The target was an anti-sigma factor antagonist from Flammeovirga, with the sequence: MEYKIENIDNVTVINVTGFLDANTSSILDEKIHILITKEGHTKVILNLKDVTYMSSSRLRIFLSASKEMQNVDGKFVVCNANDTIKDIVKMSGFDMIVELKDTLEDSLEIVK

The starting design was a minibinder of 63 residues: MSREEKERLVDELIEVLEELGVPDEIYERIERRLESAAEEYGEEGKELLEIWKRKLKERKAQQ

Predicted structure:
Amino acid sequence: MEYKIENIDNVTVINVTGFLDANTSSILDEKIHILITKEGHTKVILNLKDVTYMSSSRLRIFLSASKEMQNVDGKFVVCNANDTIKDIVKMSGFDMIVELKDTLEDSLEIVK
Amino acid sequence: MSREEKERLVDELIEVLEELGVPDEIYERIERRLESAAEEYGEEGKELLEIWKRKLKERKAQQ
């Protein structure tokens, strides 16, 4: 797993590539936590366009980030999730807490 | 998904809802969402709804 961070109009975009397993999920979760709670980023997008595998057990990252952002009245959005991940988020009720959009463009519109 | 994965997903959602201190109305809205999902996603959605109901009952019994 690799990630690259870019700043677009005061929005932090985390571009994730590859496999999200237990170790790489922990690294990403810690980075998101630091961005929100230590560095004060209030607009964060997690872009999964290049994620090839992510097990359902790794979806807690979405809940954790959404919770932390809600506590500071910010916005956290996940975009470009594959159909399997989108279905799990919707059927589990996670979408009541986690904002999910199809594209990066849609995500940029709602966080700006 | 395995039964174990579904159990974990529901636990994680309930834990976040408790940490956020959401009102009972939000729990009711989530249950309605899960009922709709049970119709849309077949057996996977039905199992998640049943797990949700059971875990809420279990957590209330701990009070």

The site on the target was largely helical. It combined a hydrophobic surface, including L63, I88, M91, F94, M96 and I97, with the small residues S56, S57, S92 and G93 and the charged side chains of R60, K67, D87, K90 and D95. In the starting design, the binder's first helix lay along target R60, L63, K67 and F94, its second met the stretch from D87 to M96, and its third reached M91 and S92.

Every structure and binding outcome described here came from computational prediction rather than measurement. Each mutant was made from, and compared with, the best design so far, called the baseline.

Replacing V with A at position 16 was predicted to diminish binding sharply. In the starting design, this valine on the first helix rested against target L63 and K67. With alanine, the binder could not be placed on the target with confidence. Alanine lacks the branches of valine, so it probably covered too little of the leucine and of the lysine's hydrocarbon stem.

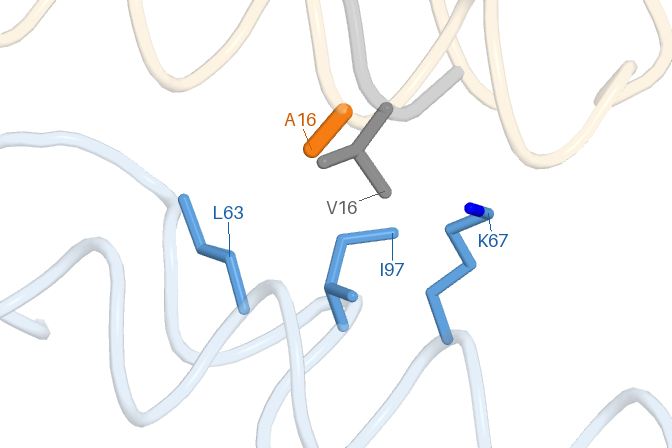
V to A at binder position 16 is shown near target L63, K67 and I97, with the old side chain gray, the new one orange and the target's residues blue. Here and below, any dashes link polar atoms that lie close in one sampled model; the text goes by what most predictions agree on, which may be fewer bonds.

With E to Q at position 19, predicted binding was greatly reduced. Binder E19 had lain against target K67 and formed a salt bridge with it, whereas the mutant gave no reliable bound arrangement. Glutamine is nearly the same size as glutamate but is neutral, which suggested that the negative charge was what mattered here.

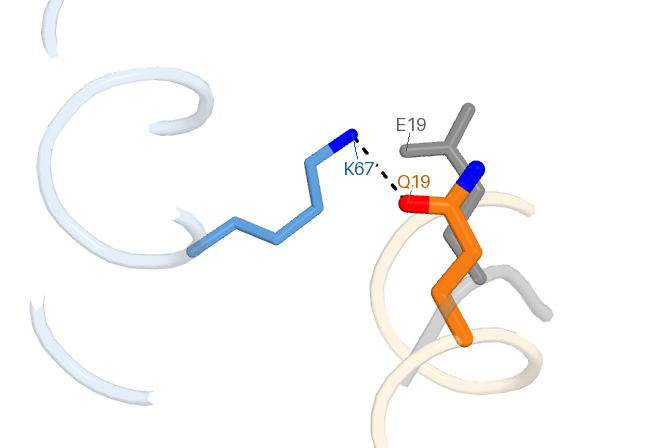
E to Q at binder position 19 is shown beside target K67.

The replacement of E with D at position 12 was predicted to boost binding strongly. Both acids, projecting from the first helix, touched target R60 and formed a salt bridge with it, but in the mutant binder E15 also paired with that arginine. Aspartate is shorter by one methylene group and may have held R60 where the neighboring acid could share it. This mutant became the baseline.

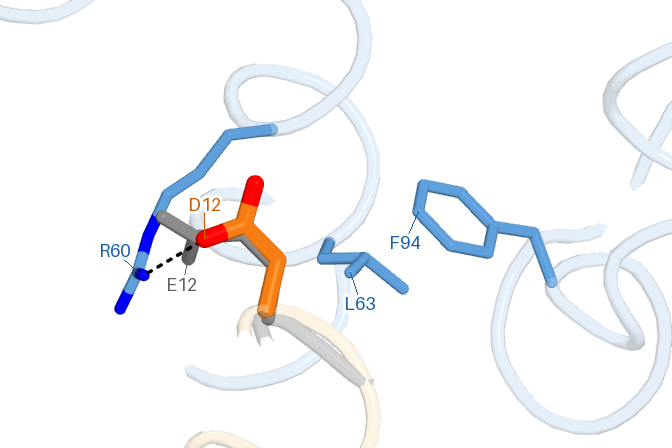
E to D at binder position 12 is shown with target R60, L63 and F94.

Changing L to F at position 48 improved predicted binding. Like the leucine, the phenylalanine on the third helix sat against target M91 and S92, and its broad ring may have fitted the flexible methionine better. Elsewhere, binder L9 gained contact with target S56 and binder L13 with target L63 and G93, while binder A37 parted from target M91. F48 was carried forward alongside D12.

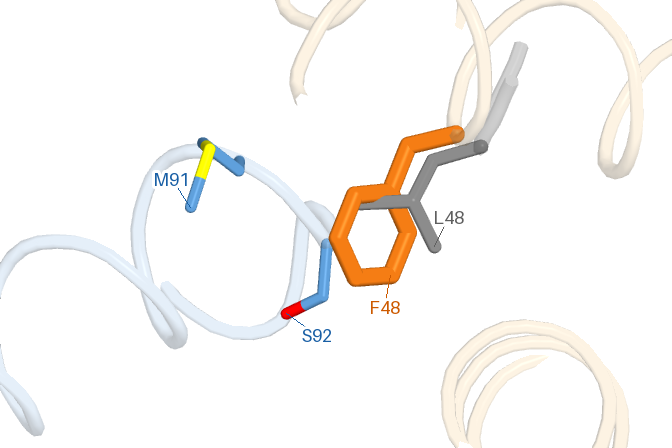
L to F at binder position 48 is shown against target M91 and S92.

The next mutant combined V to Q at position 16 with F to S at position 48, and its predicted binding was much reduced. In the baseline, the valine had met target L63 and K67, and the phenylalanine target M91 and S92. No dependable model of the mutant complex emerged. Both replacements put polar groups where hydrophobic ones had made contact, a likely cause of the loss, although their separate shares could not be told.

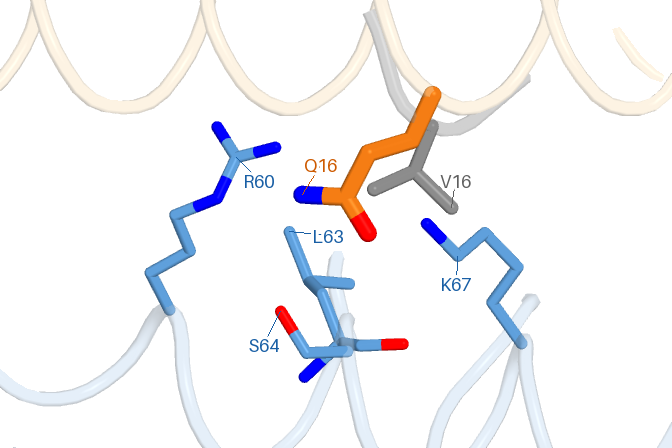
V to Q at binder position 16 is shown with target R60, L63, S64 and K67, with the mutant laid onto the baseline's pose.

Exchanging E for W at position 44 was predicted to diminish binding substantially. This residue on the third helix touched target M91 both before and after the change, so the contacts did not explain the result. An aromatic ring beside that methionine was evidently no guarantee of a gain, and E44 stayed.

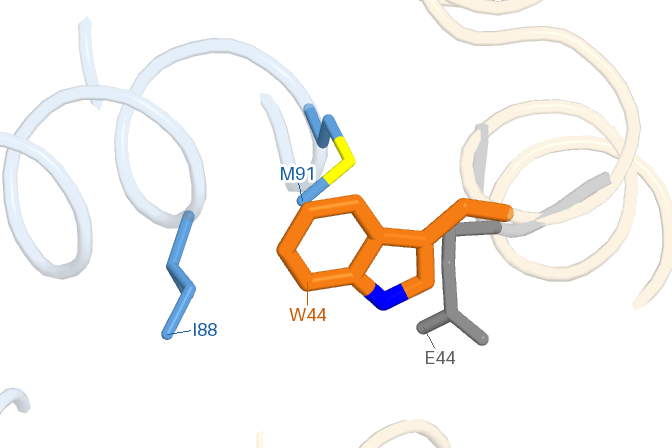
E to W at binder position 44 is shown near target I88 and M91.

When L was changed to A at position 13, predicted binding was greatly reduced. From the first helix, the leucine had spanned target L63, G93 and F94. Alanine reached only F94, and binder L9 also lost its contact with target S56. A lone methyl group probably left this hydrophobic part of the interface underfilled.

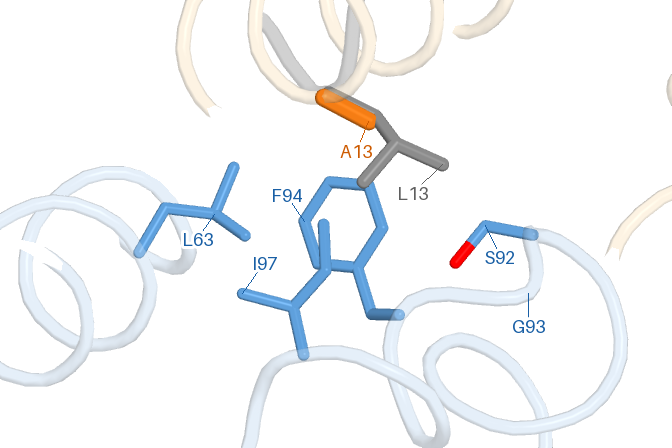
L to A at binder position 13 is shown among target L63, S92, G93, F94 and I97.

Pairing V to Y at position 16 with L to M at position 20 left predicted binding essentially unchanged. The tyrosine kept the valine's contacts with target L63 and K67 and extended to I97, while the methionine lay against target K67 and Q70 as the leucine had. However, binder L13 lost target L63, and binder L17 lost target I97. The pair seemed to redistribute the packing without adding to it, and neither replacement was kept.

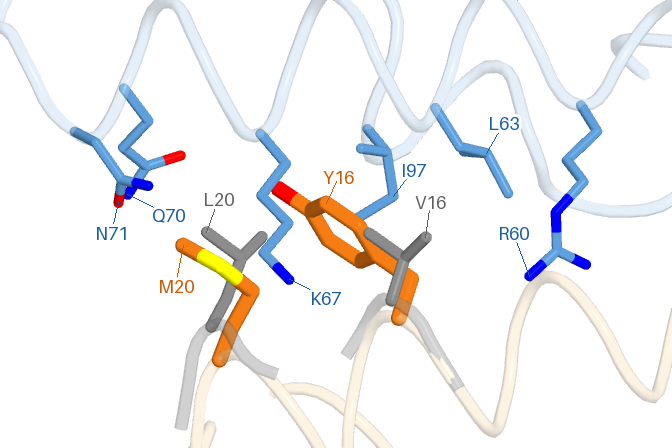
V to Y at binder position 16 and L to M at position 20 are shown with target R60, L63, K67, Q70, N71 and I97.

A mutant with G to M at position 45 was predicted to diminish binding severely. The glycine, on the third helix, had only grazed target M91, and with methionine the binder's placement became uncertain. Because glycine has no side chain, it permits a very close approach. A long side chain here may have crowded either the target or the binder's own helices.

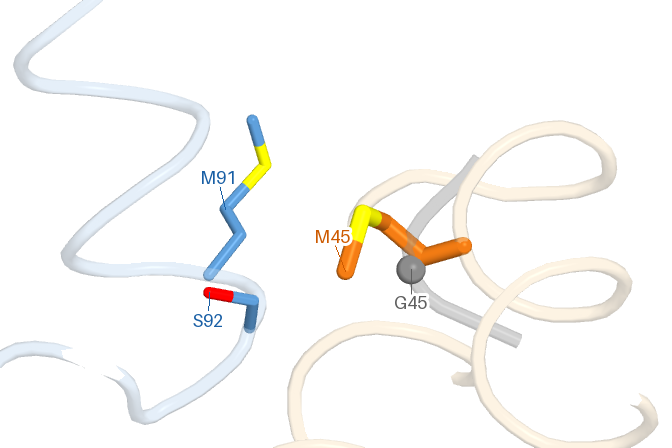
G to M at binder position 45 is shown beside target M91 and S92.

Predicted binding was about the same after I to M at position 30. The isoleucine on the second helix had touched target M96, and the methionine reached G93 as well. Binder R33 gained a hydrogen bond to the backbone of target K90, and binder A37 regained target M91, but binder L13 lost target L63 and G93. Gains along one helix apparently offset losses along another, and the baseline stood.

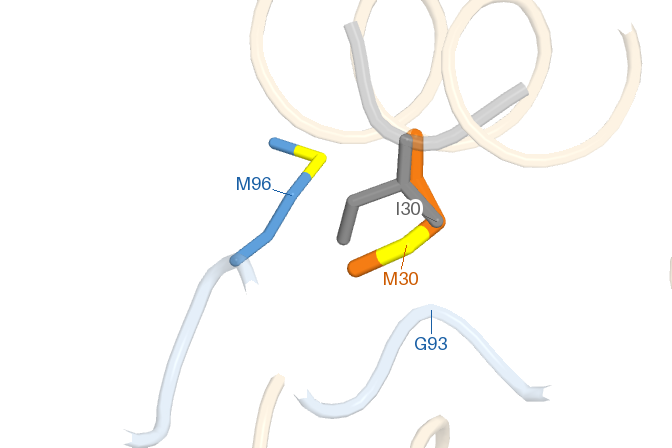
I to M at binder position 30 is shown with target G93 and M96.

Replacing M with L at position 1 reduced predicted binding. Either residue, in the loop at the start of the binder, rested on target I88, but in the mutant binder L13 no longer reached target L63. The branched leucine may have seated the first helix differently, though the evidence for this was indirect.

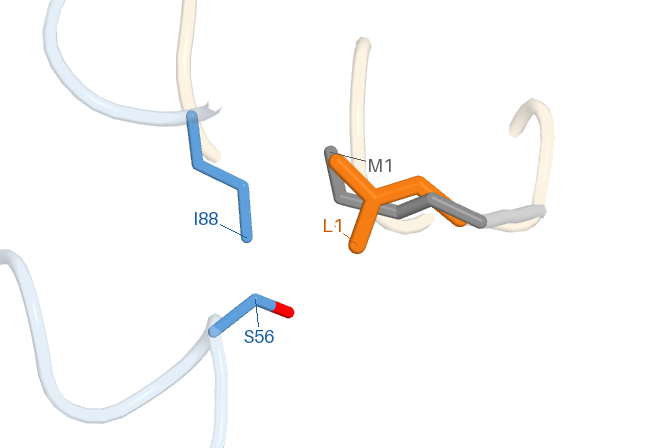
M to L at binder position 1 is shown near target S56 and I88.

Together, R to H at position 29 and F to L at position 48 were predicted to diminish binding greatly. The arginine on the second helix had lain against target M96, which the shorter histidine scarcely reached. The leucine kept target M91 but lost S92. Binder A37 regained target M91, while binder L9, L13 and E44 lost target S56, L63 and M91, respectively. The result agreed with the earlier preference for F48, but the histidine could also have contributed.

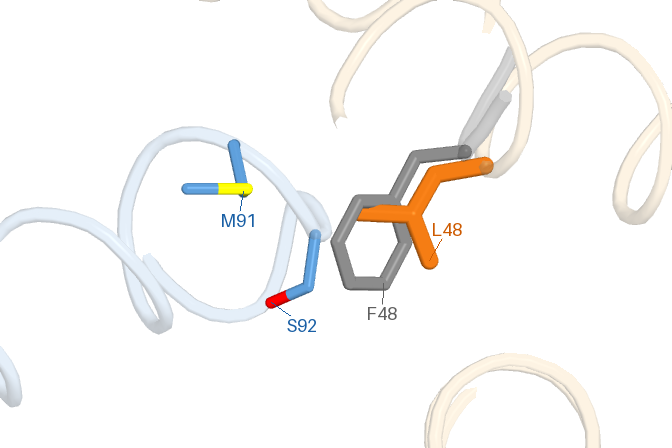
F to L at binder position 48 is shown against target M91 and S92.

With E to H at position 5, predicted binding was effectively unchanged. The glutamate, early in the first helix, made only marginal contact with target S56 in the baseline. The histidine settled against target S57 instead, and binder L9 lost target S56. This looked like an even trade among small polar residues, and the replacement was not adopted.

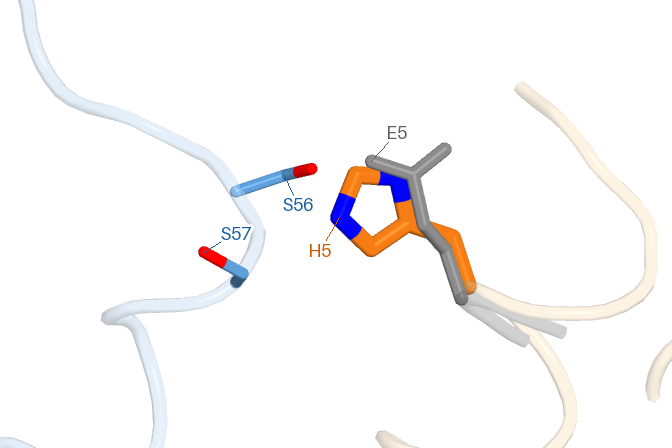
E to H at binder position 5 is shown beside target S56 and S57.

Changing I to F at position 30 made no appreciable difference to predicted binding. The ring retained the contact with target M96 and added I97. As with methionine here, binder R33 formed a hydrogen bond to the backbone of target K90 and binder A37 met target M91, while binder L13 lost target L63 and G93. Position 30 thus appeared to tolerate varied hydrophobic shapes, and isoleucine was retained.

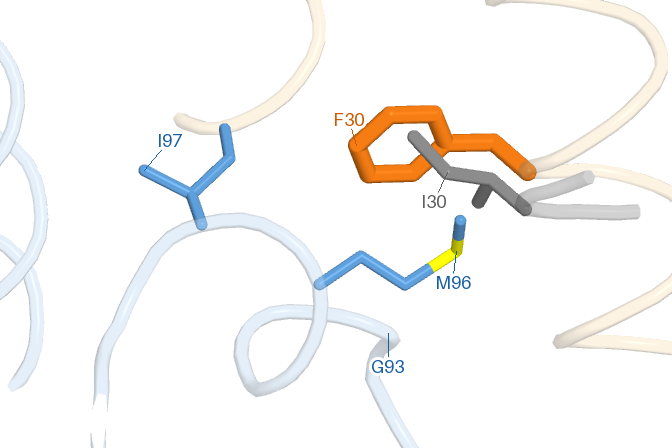
I to F at binder position 30 is shown with target G93, M96 and I97.

The replacement of L with N at position 13 was predicted to diminish binding sharply. Asparagine stayed against target F94 and made a hydrogen bond to the backbone of target S92, but gave up the leucine's contacts with L63 and G93. Burying an amide costs it favorable interactions with water, which the new bond probably did not repay. Taken with the alanine mutant, this pointed to a need for both bulk and hydrophobicity.

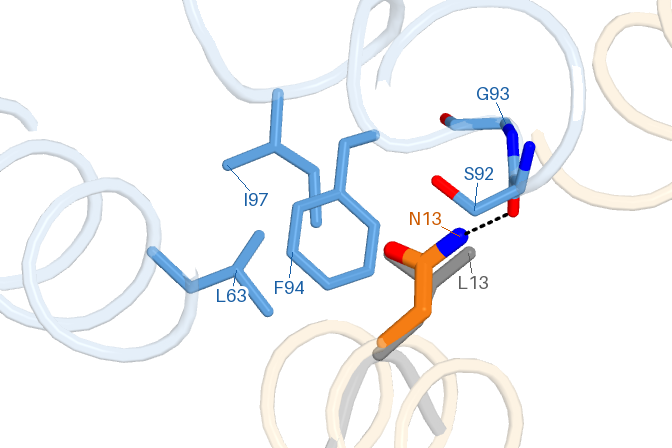
L to N at binder position 13 is shown among target L63, S92, G93, F94 and I97.

After L to K at position 9, predicted binding was greatly reduced. The leucine on the first helix had nestled against target S56 and F94, and the mutant yielded no trustworthy bound structure. Lysine would have brought a charge to the phenylalanine's nonpolar surface, where it was probably difficult to keep hydrated.

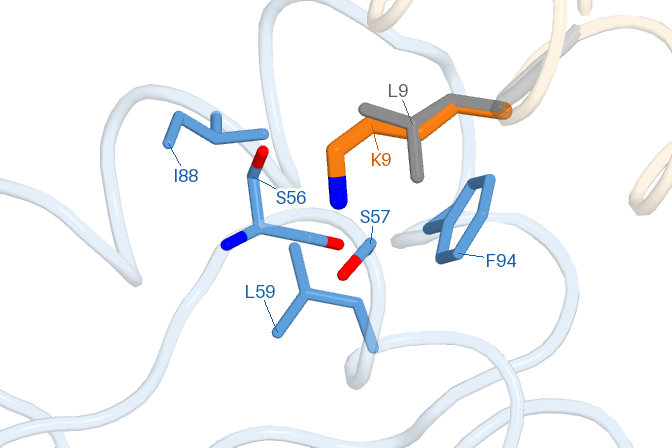
L to K at binder position 9 is shown with target S56, S57, L59, I88 and F94, with the mutant laid onto the baseline's pose.

Combining E to T at position 5 with R to H at position 33 was predicted to boost binding. Where the glutamate had just brushed target S56, the threonine rested on S57, and binder L9 lost target S56. On the second helix, the arginine had formed a salt bridge with target D95 and touched M96. The histidine kept the M96 contact and made hydrogen bonds to D95 and to the backbone of target K90. Its compact ring may have suited these polar groups, but neither replacement was tried alone, so the gain belonged to the pair. Both were carried forward.

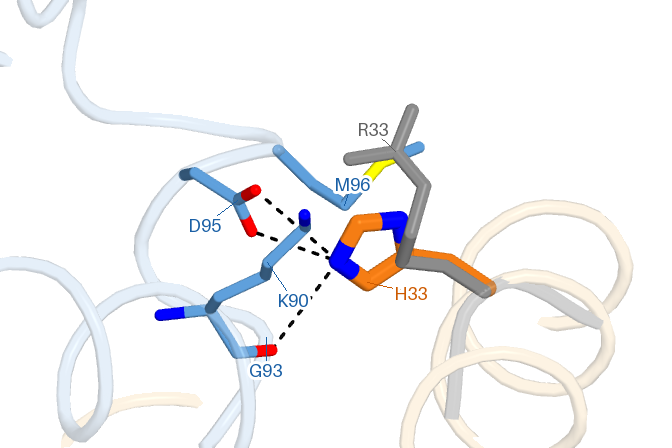
R to H at binder position 33 is shown with target K90, G93, D95 and M96.

This mutant was the best design overall. It differed from the start by T5, D12, H33 and F48, its predicted binding was greatly improved, and its interface was modelled with confidence. Its sequence was: MSRETKERLVDDLIEVLEELGVPDEIYERIERHLESAAEEYGEEGKEFLEIWKRKLKERKAQQ

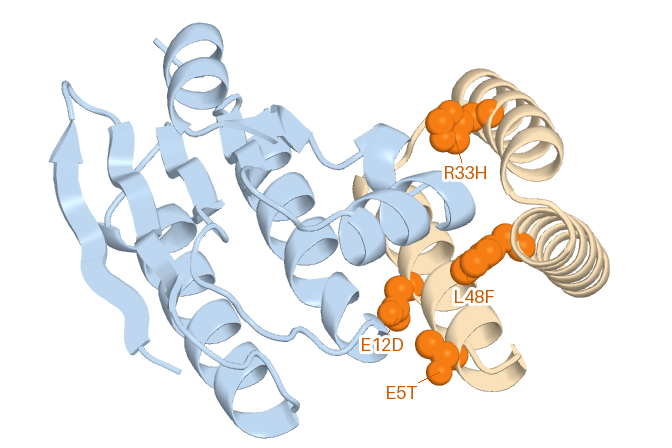
The whole final complex is shown with the target pale blue, the binder pale orange and the side chains that differ from the start as orange spheres.

Taken together, the predictions favored a binder whose first helix laid hydrophobic side chains over target L63, G93 and F94. Leucine served at binder positions 9 and 13 and valine at 16, where tyrosine was also tolerated in company with M20. Beside these, they favored acids facing the target's basic residues: aspartate at position 12, supported by binder E15, for target R60, and glutamate at 19 for target K67.

Around target M91 and S92, the preferred binder had phenylalanine at position 48, glycine at 45 and glutamate at 44. Several hydrophobic residues did equally well at position 30 against target M96, and methionine was preferred to leucine at position 1 against target I88. Threonine at 5 and histidine at 33 were favored as a pair, the former meeting target S57 and the latter target K90, D95 and M96. The predictions argued against small or polar residues in the first helix's hydrophobic strip, against removing the charge at position 19, and against adding bulk at positions 44 and 45.